# Nanobody substitutions against D-aminoacyl-tRNA deacylase

The target is a bacterial D-aminoacyl-tRNA deacylase, an enzyme that removes D-amino acids mistakenly attached to tRNA.

Target sequence: MRLLIQRVTNATVTVDSERLGEISTGILALVGFGLEDTRDLPSSPVWKKMLDKVFHLRIFPDDEGRMNKSLVDITGDLMIISQFTLYADCKKGRRPSFTNACPPDVASFLFDTLLEDAHCQAPGHVATGRFGAMMELDFTNWGPVTIMLDSTTI

Starting nanobody: QVQLQESGGGLVQAGGSLRLTCALSERTDSFKSMGWFRQPPGKEREFVASLFTRTGRPHYTDSVKGRFTISRDNAENTLYLQMNSLKTEDTAVYYCAASLTYPLKRSEDYRYWGQGTQVTVSS

Here is the predicted structure of the unmutated complex.
């Protein structure tokens, strides 16, 4: 499981010219699942640890401009977007391979479970796009702040 | 066109029970989240209960936990709210809602709404 998180002032997701979601200050999280991610992943300690990092990493400034606040501390928003291309294999040629990405049925199950758990824990608004769709994301990365979280190294 | 219609409201004495029904124009499996909201007299609309249709996982506001039960029947295209041990503060217009995404408690995140059914709890 991979999360690429970005600190944002805003984010929107559009599919076929329809806006499906919008957030203000918070986190944009791109999520992908790998071949070793099974339907049992949500019951594992690492699943809870990955979500805990999204909510509790101190990447927001306090009143003195120091990075002492989490998403929870600021009551910030969360956008979660499915991104299987986080598992791109670029070792051969100029065309990425996605054979290391989780099969779509398992990935969809894990994504839906992640959304349910995120909605239960989130301090603010939670938004998402459409699994498997061509999506347009418009956002301002604030900082910038970009962090890769990998369940195999966390 | 998705249509939702509430029924089962009415006048009931405190301590009584009511079962609200929401008839949908589609199967409940067409949605990711379904819920009940209420608007008390002179107050803003507030969250009551929701469920995720995939898992059946329910969520409740604290004031109704242990008294209210949300459920669905996909074969009958129906969402339910069983309300037990009713209190005068439960008096409100009750709305059912559905979404193609995973909202929980925020009314702004639900796309489809019924017209509401009045519940009045007398002392």
């Amino acid at each position: 499981m991979r999360l690429l998180i970005q600190r944002v002032t805003n984010a929107t997701v559009t599919v076929d010219s329809e806006r499906l979601g919008e957030i203000s200050t918070g986190i944009l999280a791109l999520v992908g699942f790998g071949l070793e991610d099974t339907r049992d992943l949500p019951s594992s300690p690492v699943w809870k640890k990955m979500l805990d990092k999204v909510f509790h990493l101190r990447i927001f400034p306090d009143d003195e401009g120091r990075m002492n606040k989490s998403l929870v501390d600021i009551t910030g928003d969360l956008m979660i977007i499915s991104q299987f291309t986080l598992y791109a294999d670029c070792k051969k040629g100029r065309r990425p391979s996605f054979t290391n990405a989780c099969p779509p049925d398992v990935a969809s199950f894990l994504f839906d479970t992640l959304l349910e758990d995120a909605h239960c824990q989130a301090p603010g608004h939670v938004a998402t796009g459409r699994f498997g769709a061509m999506m347009e994301l418009d956002f301002t990365n604030w900082g910038p702040v970009t962090i890769m979280l990998d369940s195999t190294t966390i | 066109q998705v249509q939702l219609q509430e029924s089962g409201g009415g006048l009931v004495q405190a301590g009584g029970s009511l079962r609200l029904t929401c008839a949908l124009s589609e199967r409940t499996d067409s949605f990711k989240s379904m819920g009940w909201f209420r608007q008390p007299p002179g107050k803003e609309r507030e969250f009551v209960a929701s469920l995720f249709t995939r898992t059946g996982r329910p969520h409740y506001t604290d004031s109704v936990k242990g008294r209210f039960t949300i459920s669905r029947d996909n074969a009958e295209n129906t969402l339910y709210l069983q309300m037990n041990s009713l209190k005068t503060e439960d008096t409100a217009v009750y709305y059912c809602a559905a979404s193609l995404t995973y909202p929980l408690k925020r009314s702004e995140d639900y796309r489809y709404w019924g017209q509401g059914t009045q519940v009045t709890v007398s002392s």

The site comprises a helical stretch from Phe109 to Cys120, including acidic Asp112, Glu116 and Asp117, and the following loop at Pro123, Gly124 and His125. The binder meets it through its complementarity-determining regions (CDRs). Numbering is sequential along each chain, not by an antibody scheme.

All structures and outcomes here are computed, not measured, and real binding may differ. Each round modifies the current lead, the best design so far.

## Round 1: P58T+P103A

The predicted interface for P58T+P103A is far better than that of the starting design. Position 58 in CDR2 has no lasting target contact as either residue, and position 103 in CDR3 only grazes target His119 before and after.

The gains appear nearby. Binder Arg54 adds a hydrogen bond to target Thr113 and a salt bridge to Glu116, against which binder Thr55 now packs. Proline restricts the backbone, so removing it may let the loops settle, though neither substitution can be credited alone. Both carry forward.

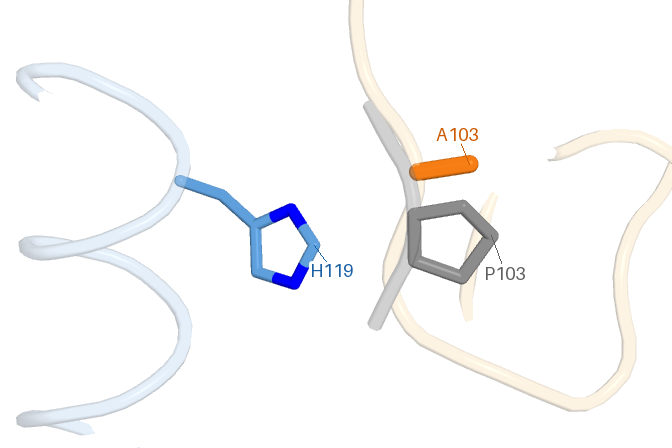
P103A beside target His119, with the old side chain gray, the new one orange and target residues blue. Dashes in these pictures mark polar contacts in a single prediction; the text follows the consensus of the predictions, so the two can differ.

## Round 2: T101N

After T101N, the interface is predicted to be more stable than the current lead's. Neither threonine nor asparagine at this CDR3 position holds a steady target contact, so the contacts do not explain the gain. Asn101 joins the lead.

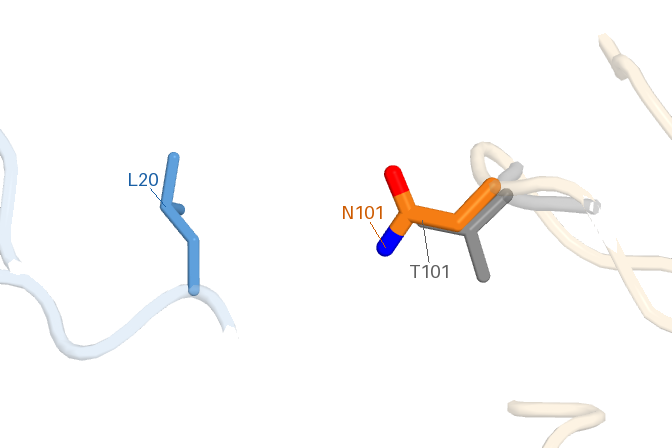
T101N with target Leu20.

## Round 3: F52K+R106K

The F52K+R106K form performs far worse than the current lead in the prediction. In the lead, Phe52 of CDR2 packs against target Glu116, while Arg106 of CDR3 rests on target His125 and hydrogen-bonds to it. Flexible lysines replace two flat groups, but the variant has no reliable pose, and this round cannot divide the blame.

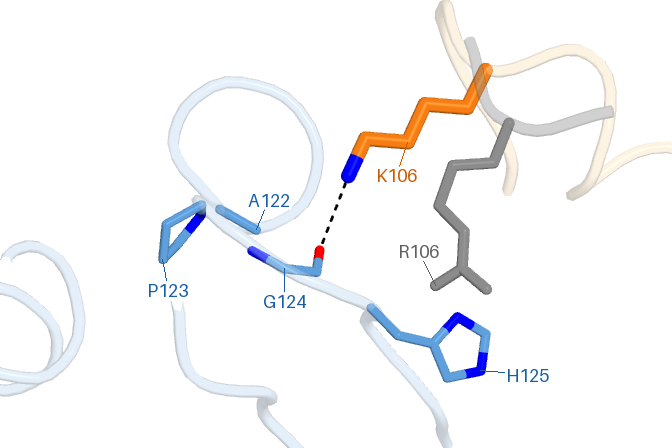
R106K with target Ala122, Pro123, Gly124 and His125.

## Round 4: R54F+R57Y

Carrying R54F+R57Y, the binder is expected to bind far worse than the current lead. Both CDR2 arginines form salt bridges in the lead, Arg54 with target Glu116 and Arg57 with Glu116 and Asp117. The variant cannot be placed with confidence. Neutral rings probably leave this acidic surface short of countercharge.

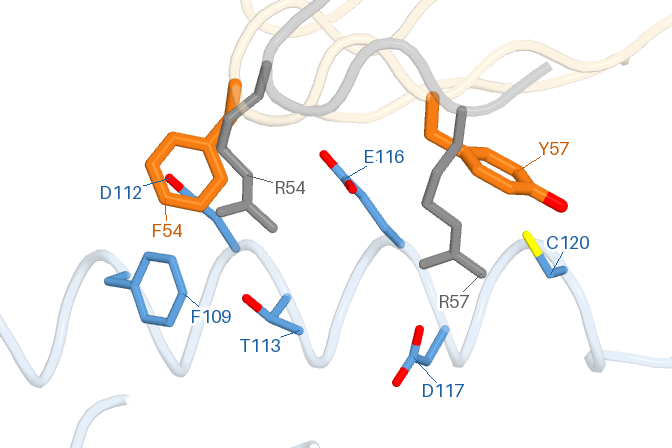
R54F+R57Y with target Asp112, Thr113, Glu116 and Asp117.

## Round 5: T55K

With T55K, predicted affinity drops sharply. Thr55 in CDR2 packs against target Glu116 and hydrogen-bonds to it, whereas lysine merely brushes target Phe109 and Thr113. A positive charge might seem ideal here, but the longer chain apparently cannot reproduce threonine's close fit.

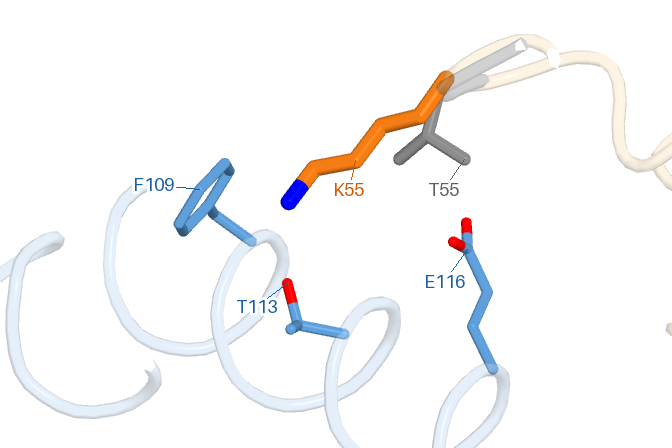
T55K with target Phe109, Thr113 and Glu116.

## Round 6: D109K

The modelled interface for D109K is far worse than the current lead's. Binder Asp109 in CDR3 has only a faint contact with target His125, and lysine has no steady one.

The pose shifts. Binder Thr55 and Arg57 find new contacts, but Arg54 loses its bonds to target Thr113 and Glu116, and Arg106 its hydrogen bond to His125. The aspartate may support the interface indirectly, by organizing CDR3.

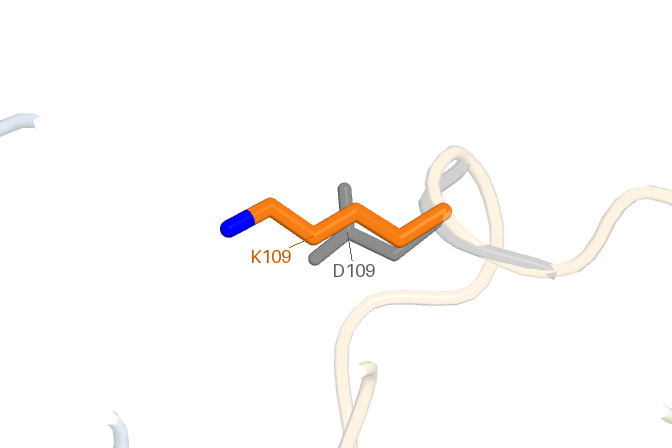
D109K, with the old binder laid onto the new pose and no target residue close enough to draw.

## Round 7: R106K

R106K leaves the predicted interface far less stable. Arginine's packing and hydrogen bond with target His125 give way to glancing contacts with Gly124 and His125, despite new bonds from binder Arg54 and Tyr102 to target Asp112. Since charge is preserved, arginine's flat guanidinium group is probably what is missed. This substitution could by itself account for the setback in round 3.

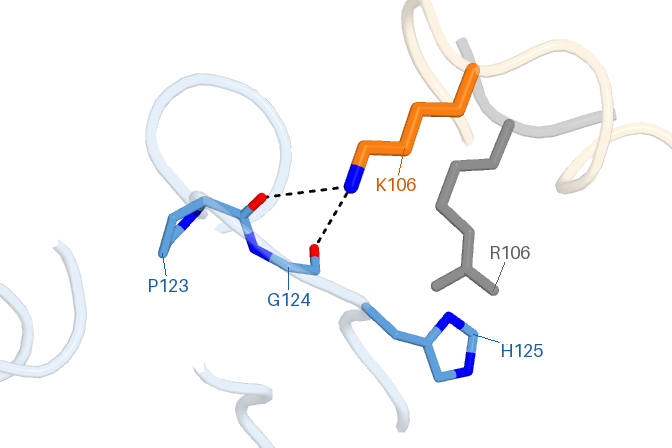
R106K with target Pro123, Gly124 and His125.

## Round 8: Y102A+R106T

Against the target, Y102A+R106T is predicted to perform worse than the current lead. Tyr102 in CDR3 lies across target Asp112, Leu115, Glu116 and His119. Alanine keeps the packing on Leu115 and Glu116 and makes a backbone hydrogen bond to His119. Thr106 still packs on target His125, without arginine's hydrogen bond.

New packing by binder Lys32, Arg54 and Asn101 may cushion the loss of two large side chains, whose separate costs remain unknown.

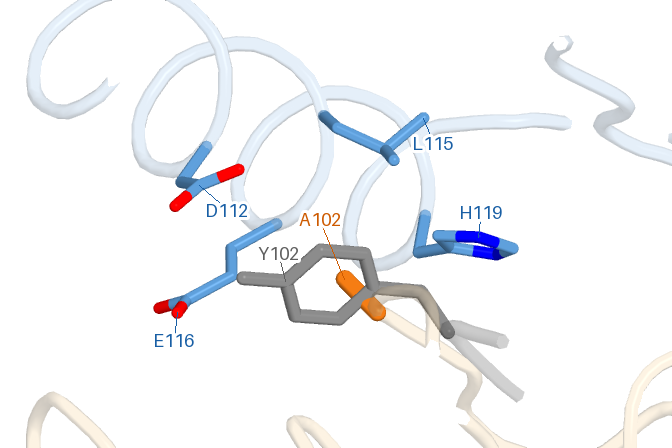
Y102A with target Asp112, Leu115, Glu116 and His119.

## Round 9: R54I

The binder carrying R54I is expected to bind far worse than the current lead. Isoleucine retains arginine's packing on target Asp112, but can form neither the hydrogen bond to Thr113 nor the salt bridge to Glu116. Together with round 4, this suggests that position 54 needs a long, charged hydrogen-bond donor.

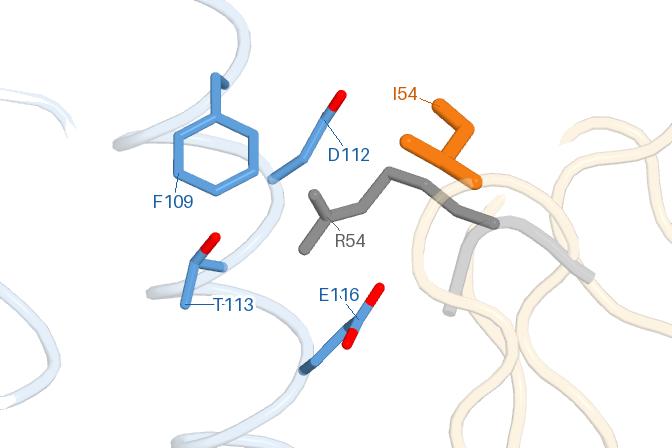
R54I with target Phe109, Asp112, Thr113 and Glu116.

## Round 10: Y102K

Y102K greatly lowers predicted affinity. Lysine keeps much of tyrosine's packing, bonds to target His119 through the backbone and adds a salt bridge to Glu116. Meanwhile, binder Arg54 loses its bonds to target Thr113 and Glu116. The two positive groups may compete for the glutamate, so a new salt bridge need not be a net gain.

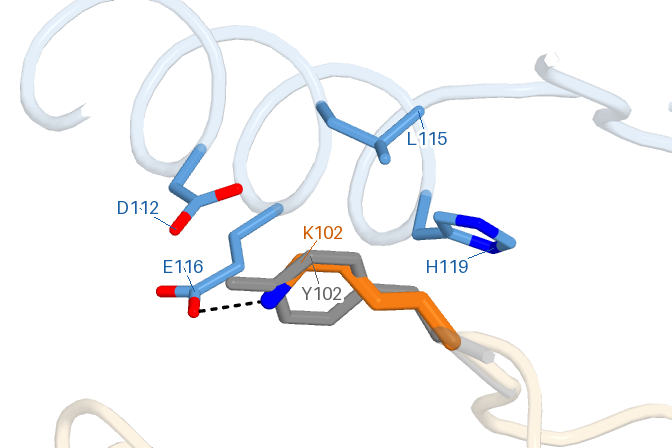
Y102K with target Asp112, Leu115, Glu116 and His119.

## Round 11: F52M+Y102T

The computed interface for F52M+Y102T is worse than the current lead's. Methionine packs on target Glu116 as phenylalanine does. Thr102 behaves like the earlier alanine, packing on target Leu115 and Glu116 with a backbone hydrogen bond to His119.

The pose shifts, and binder Arg54 trades its bonds to target Thr113 and Glu116 for Ser108 and Asp112. Either substitution could drive this apparently poorer arrangement.

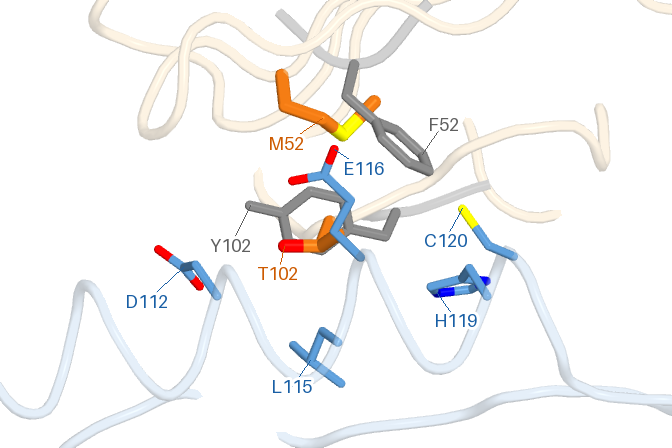
F52M+Y102T with target Asp112, Leu115, Glu116, His119 and Cys120.

## Round 12: Y102F

After Y102F, the interface is expected to be far less stable. Phenylalanine lacks only the hydroxyl and packs on the same target residues as tyrosine. Yet binder Arg54 again leaves target Thr113 and Glu116, forming a salt bridge with Asp112.

The hydroxyl may help organize this polar neighborhood, although it makes no steady hydrogen bond to the target in the current lead. The contacts do not explain why the paired variants with alanine or threonine here suffer less.

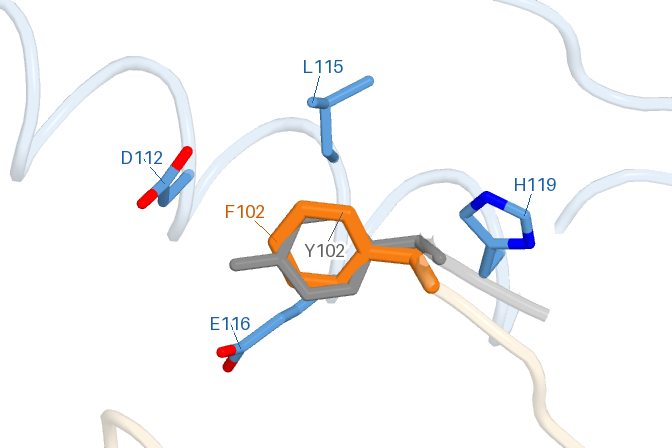
Y102F with target Asp112, Leu115, Glu116 and His119.

## Round 13: F52H

In the model, the F52H form performs far worse than the current lead. Phenylalanine's packing on target Glu116 has no counterpart to inspect, because the variant lacks a trustworthy pose. With lysine also failing to give one and methionine keeping the contact, position 52 appears to prefer a nonpolar side chain.

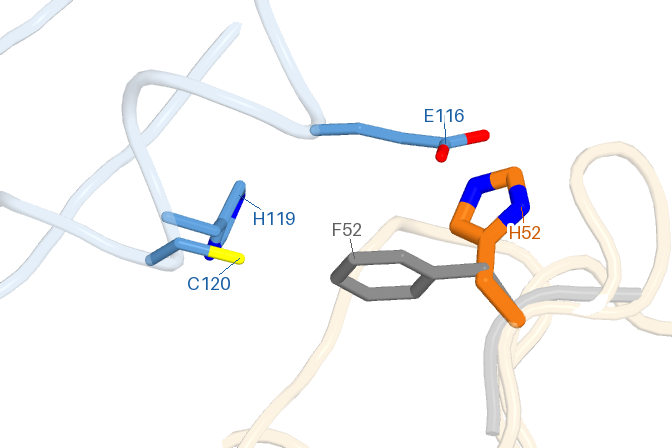
F52H, laid onto the earlier design's pose, with target Glu116, His119 and Cys120.

## Round 14: T55R

With T55R, the binder is predicted to bind worse than the current lead. Arginine replaces threonine's hydrogen bond and packing on target Glu116 with a salt bridge, while binder Arg57 loses its own bridge to that residue. Reaching the glutamate may explain why arginine costs less than lysine, but compact threonine outperforms both.

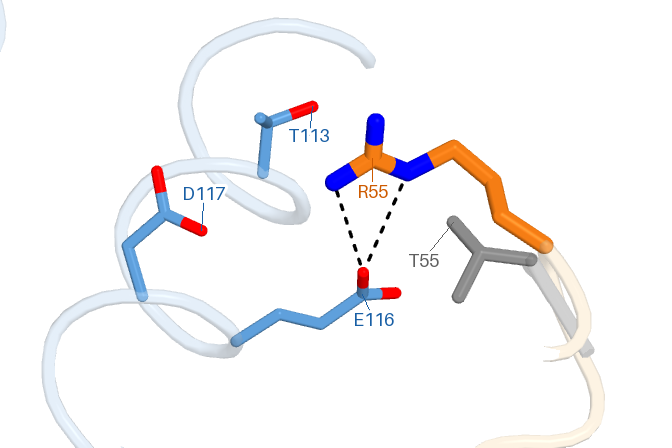
T55R with target Thr113, Glu116 and Asp117.

## Round 15: K32M

Predicted affinity falls steeply with K32M. Lys32 in CDR1 forms a salt bridge with target Asp112, whereas similarly shaped but neutral methionine keeps no steady contact. Binder Tyr102 gains a hydrogen bond to Asp112, but Arg54 loses its bonds to target Thr113 and Glu116. The lysine's charge probably helps hold the wider network together.

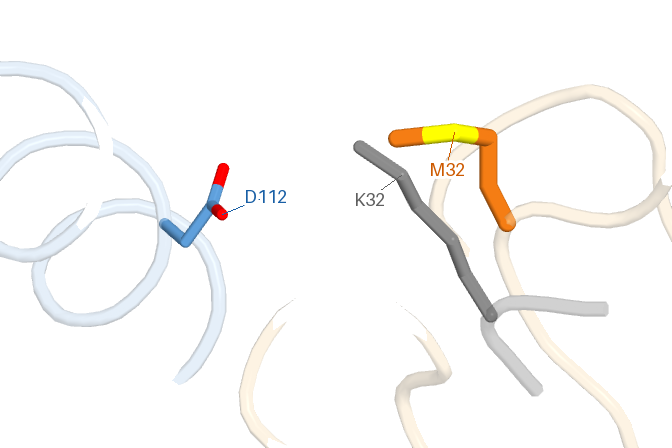
K32M with target Asp112.

## Round 16: R106Y

The predicted interface for R106Y is better than the current lead's. Tyrosine gives up arginine's hydrogen bond to target His125 but packs on both Gly124 and His125. The gain comes even though binder Arg57 loses its bridge to target Glu116.

Glycine leaves its backbone exposed and histidine offers a ring, so this loop plausibly rewards a broad, flat partner, which lysine and threonine lack. Tyr106 joins the lead.

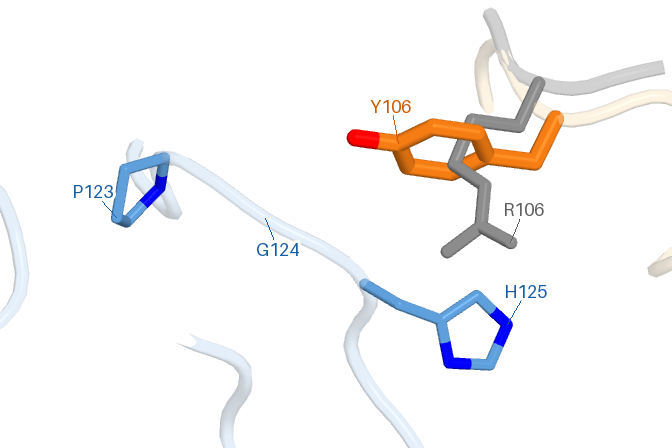
R106Y with target Pro123, Gly124 and His125.

## Round 17: F52N

F52N makes the modelled interface far less stable than the current lead's. Asparagine replaces the ring that packs on target Glu116, and no dependable pose emerges. As with histidine, a polar side chain seems a poor substitute for nonpolar bulk, so Phe52 stays.

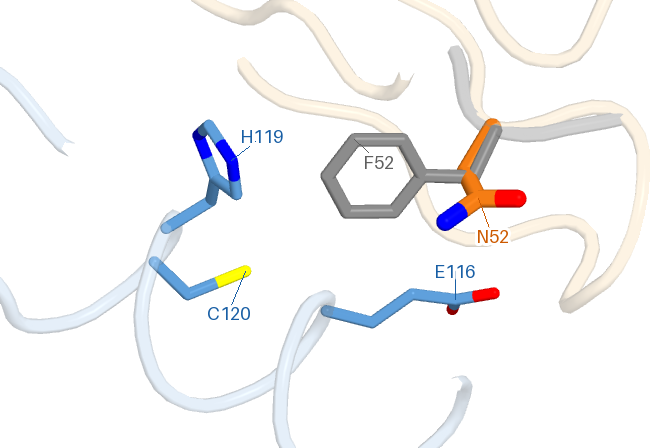
F52N, laid onto the earlier design's pose, with target Glu116, His119 and Cys120.

## The resulting design

The best design overall carries P58T+T101N+P103A+R106Y. Its interface is confidently modelled and predicted to be far better than the starting one.

Final sequence: QVQLQESGGGLVQAGGSLRLTCALSERTDSFKSMGWFRQPPGKEREFVASLFTRTGRTHYTDSVKGRFTISRDNAENTLYLQMNSLKTEDTAVYYCAASLNYALKYSEDYRYWGQGTQVTVSS

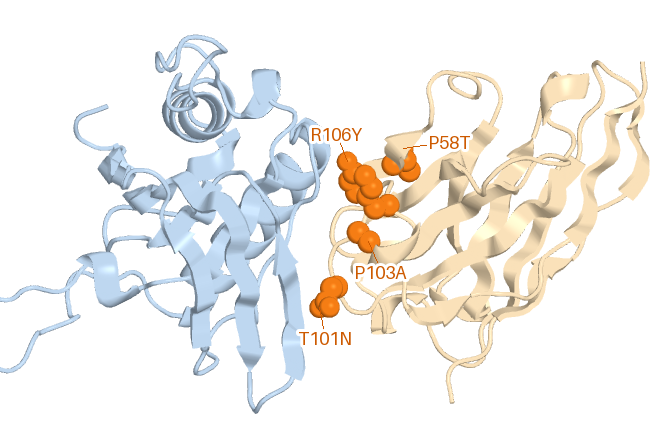
The whole final complex, with the target pale blue, the binder pale orange and side chains that differ from the start as orange spheres.

## What this target wants from a binder

Along the acidic helix, the predictions favor precisely placed positive charges: binder Lys32 at target Asp112, Arg54 at Thr113 and Glu116, and Arg57 at Asp117, although Arg57 is never changed alone. Target Glu116 is the hub, also contacted by the binder's nonpolar Phe52, small polar Thr55 and Tyr102, which hydrogen-bonds to it in the final model.

Further along, they favor packing. Binder Tyr102 covers target Leu115 and His119, and a flat ring at binder position 106 suits Gly124 and His125. Binder Leu104 meets target His119 and Cys120, and binder His59 meets Cys120, though neither is tested. Away from the main contacts, the model prefers Asn101 and the Thr58 and Ala103 pair.

The predictions argue against neutralizing binder positions 32 or 54, making 52 polar, removing the hydroxyl at 102, or introducing positive side chains at 55, 102 or 109. Above all, they disfavor changes that pull binder Arg54 away from target Thr113 and Glu116.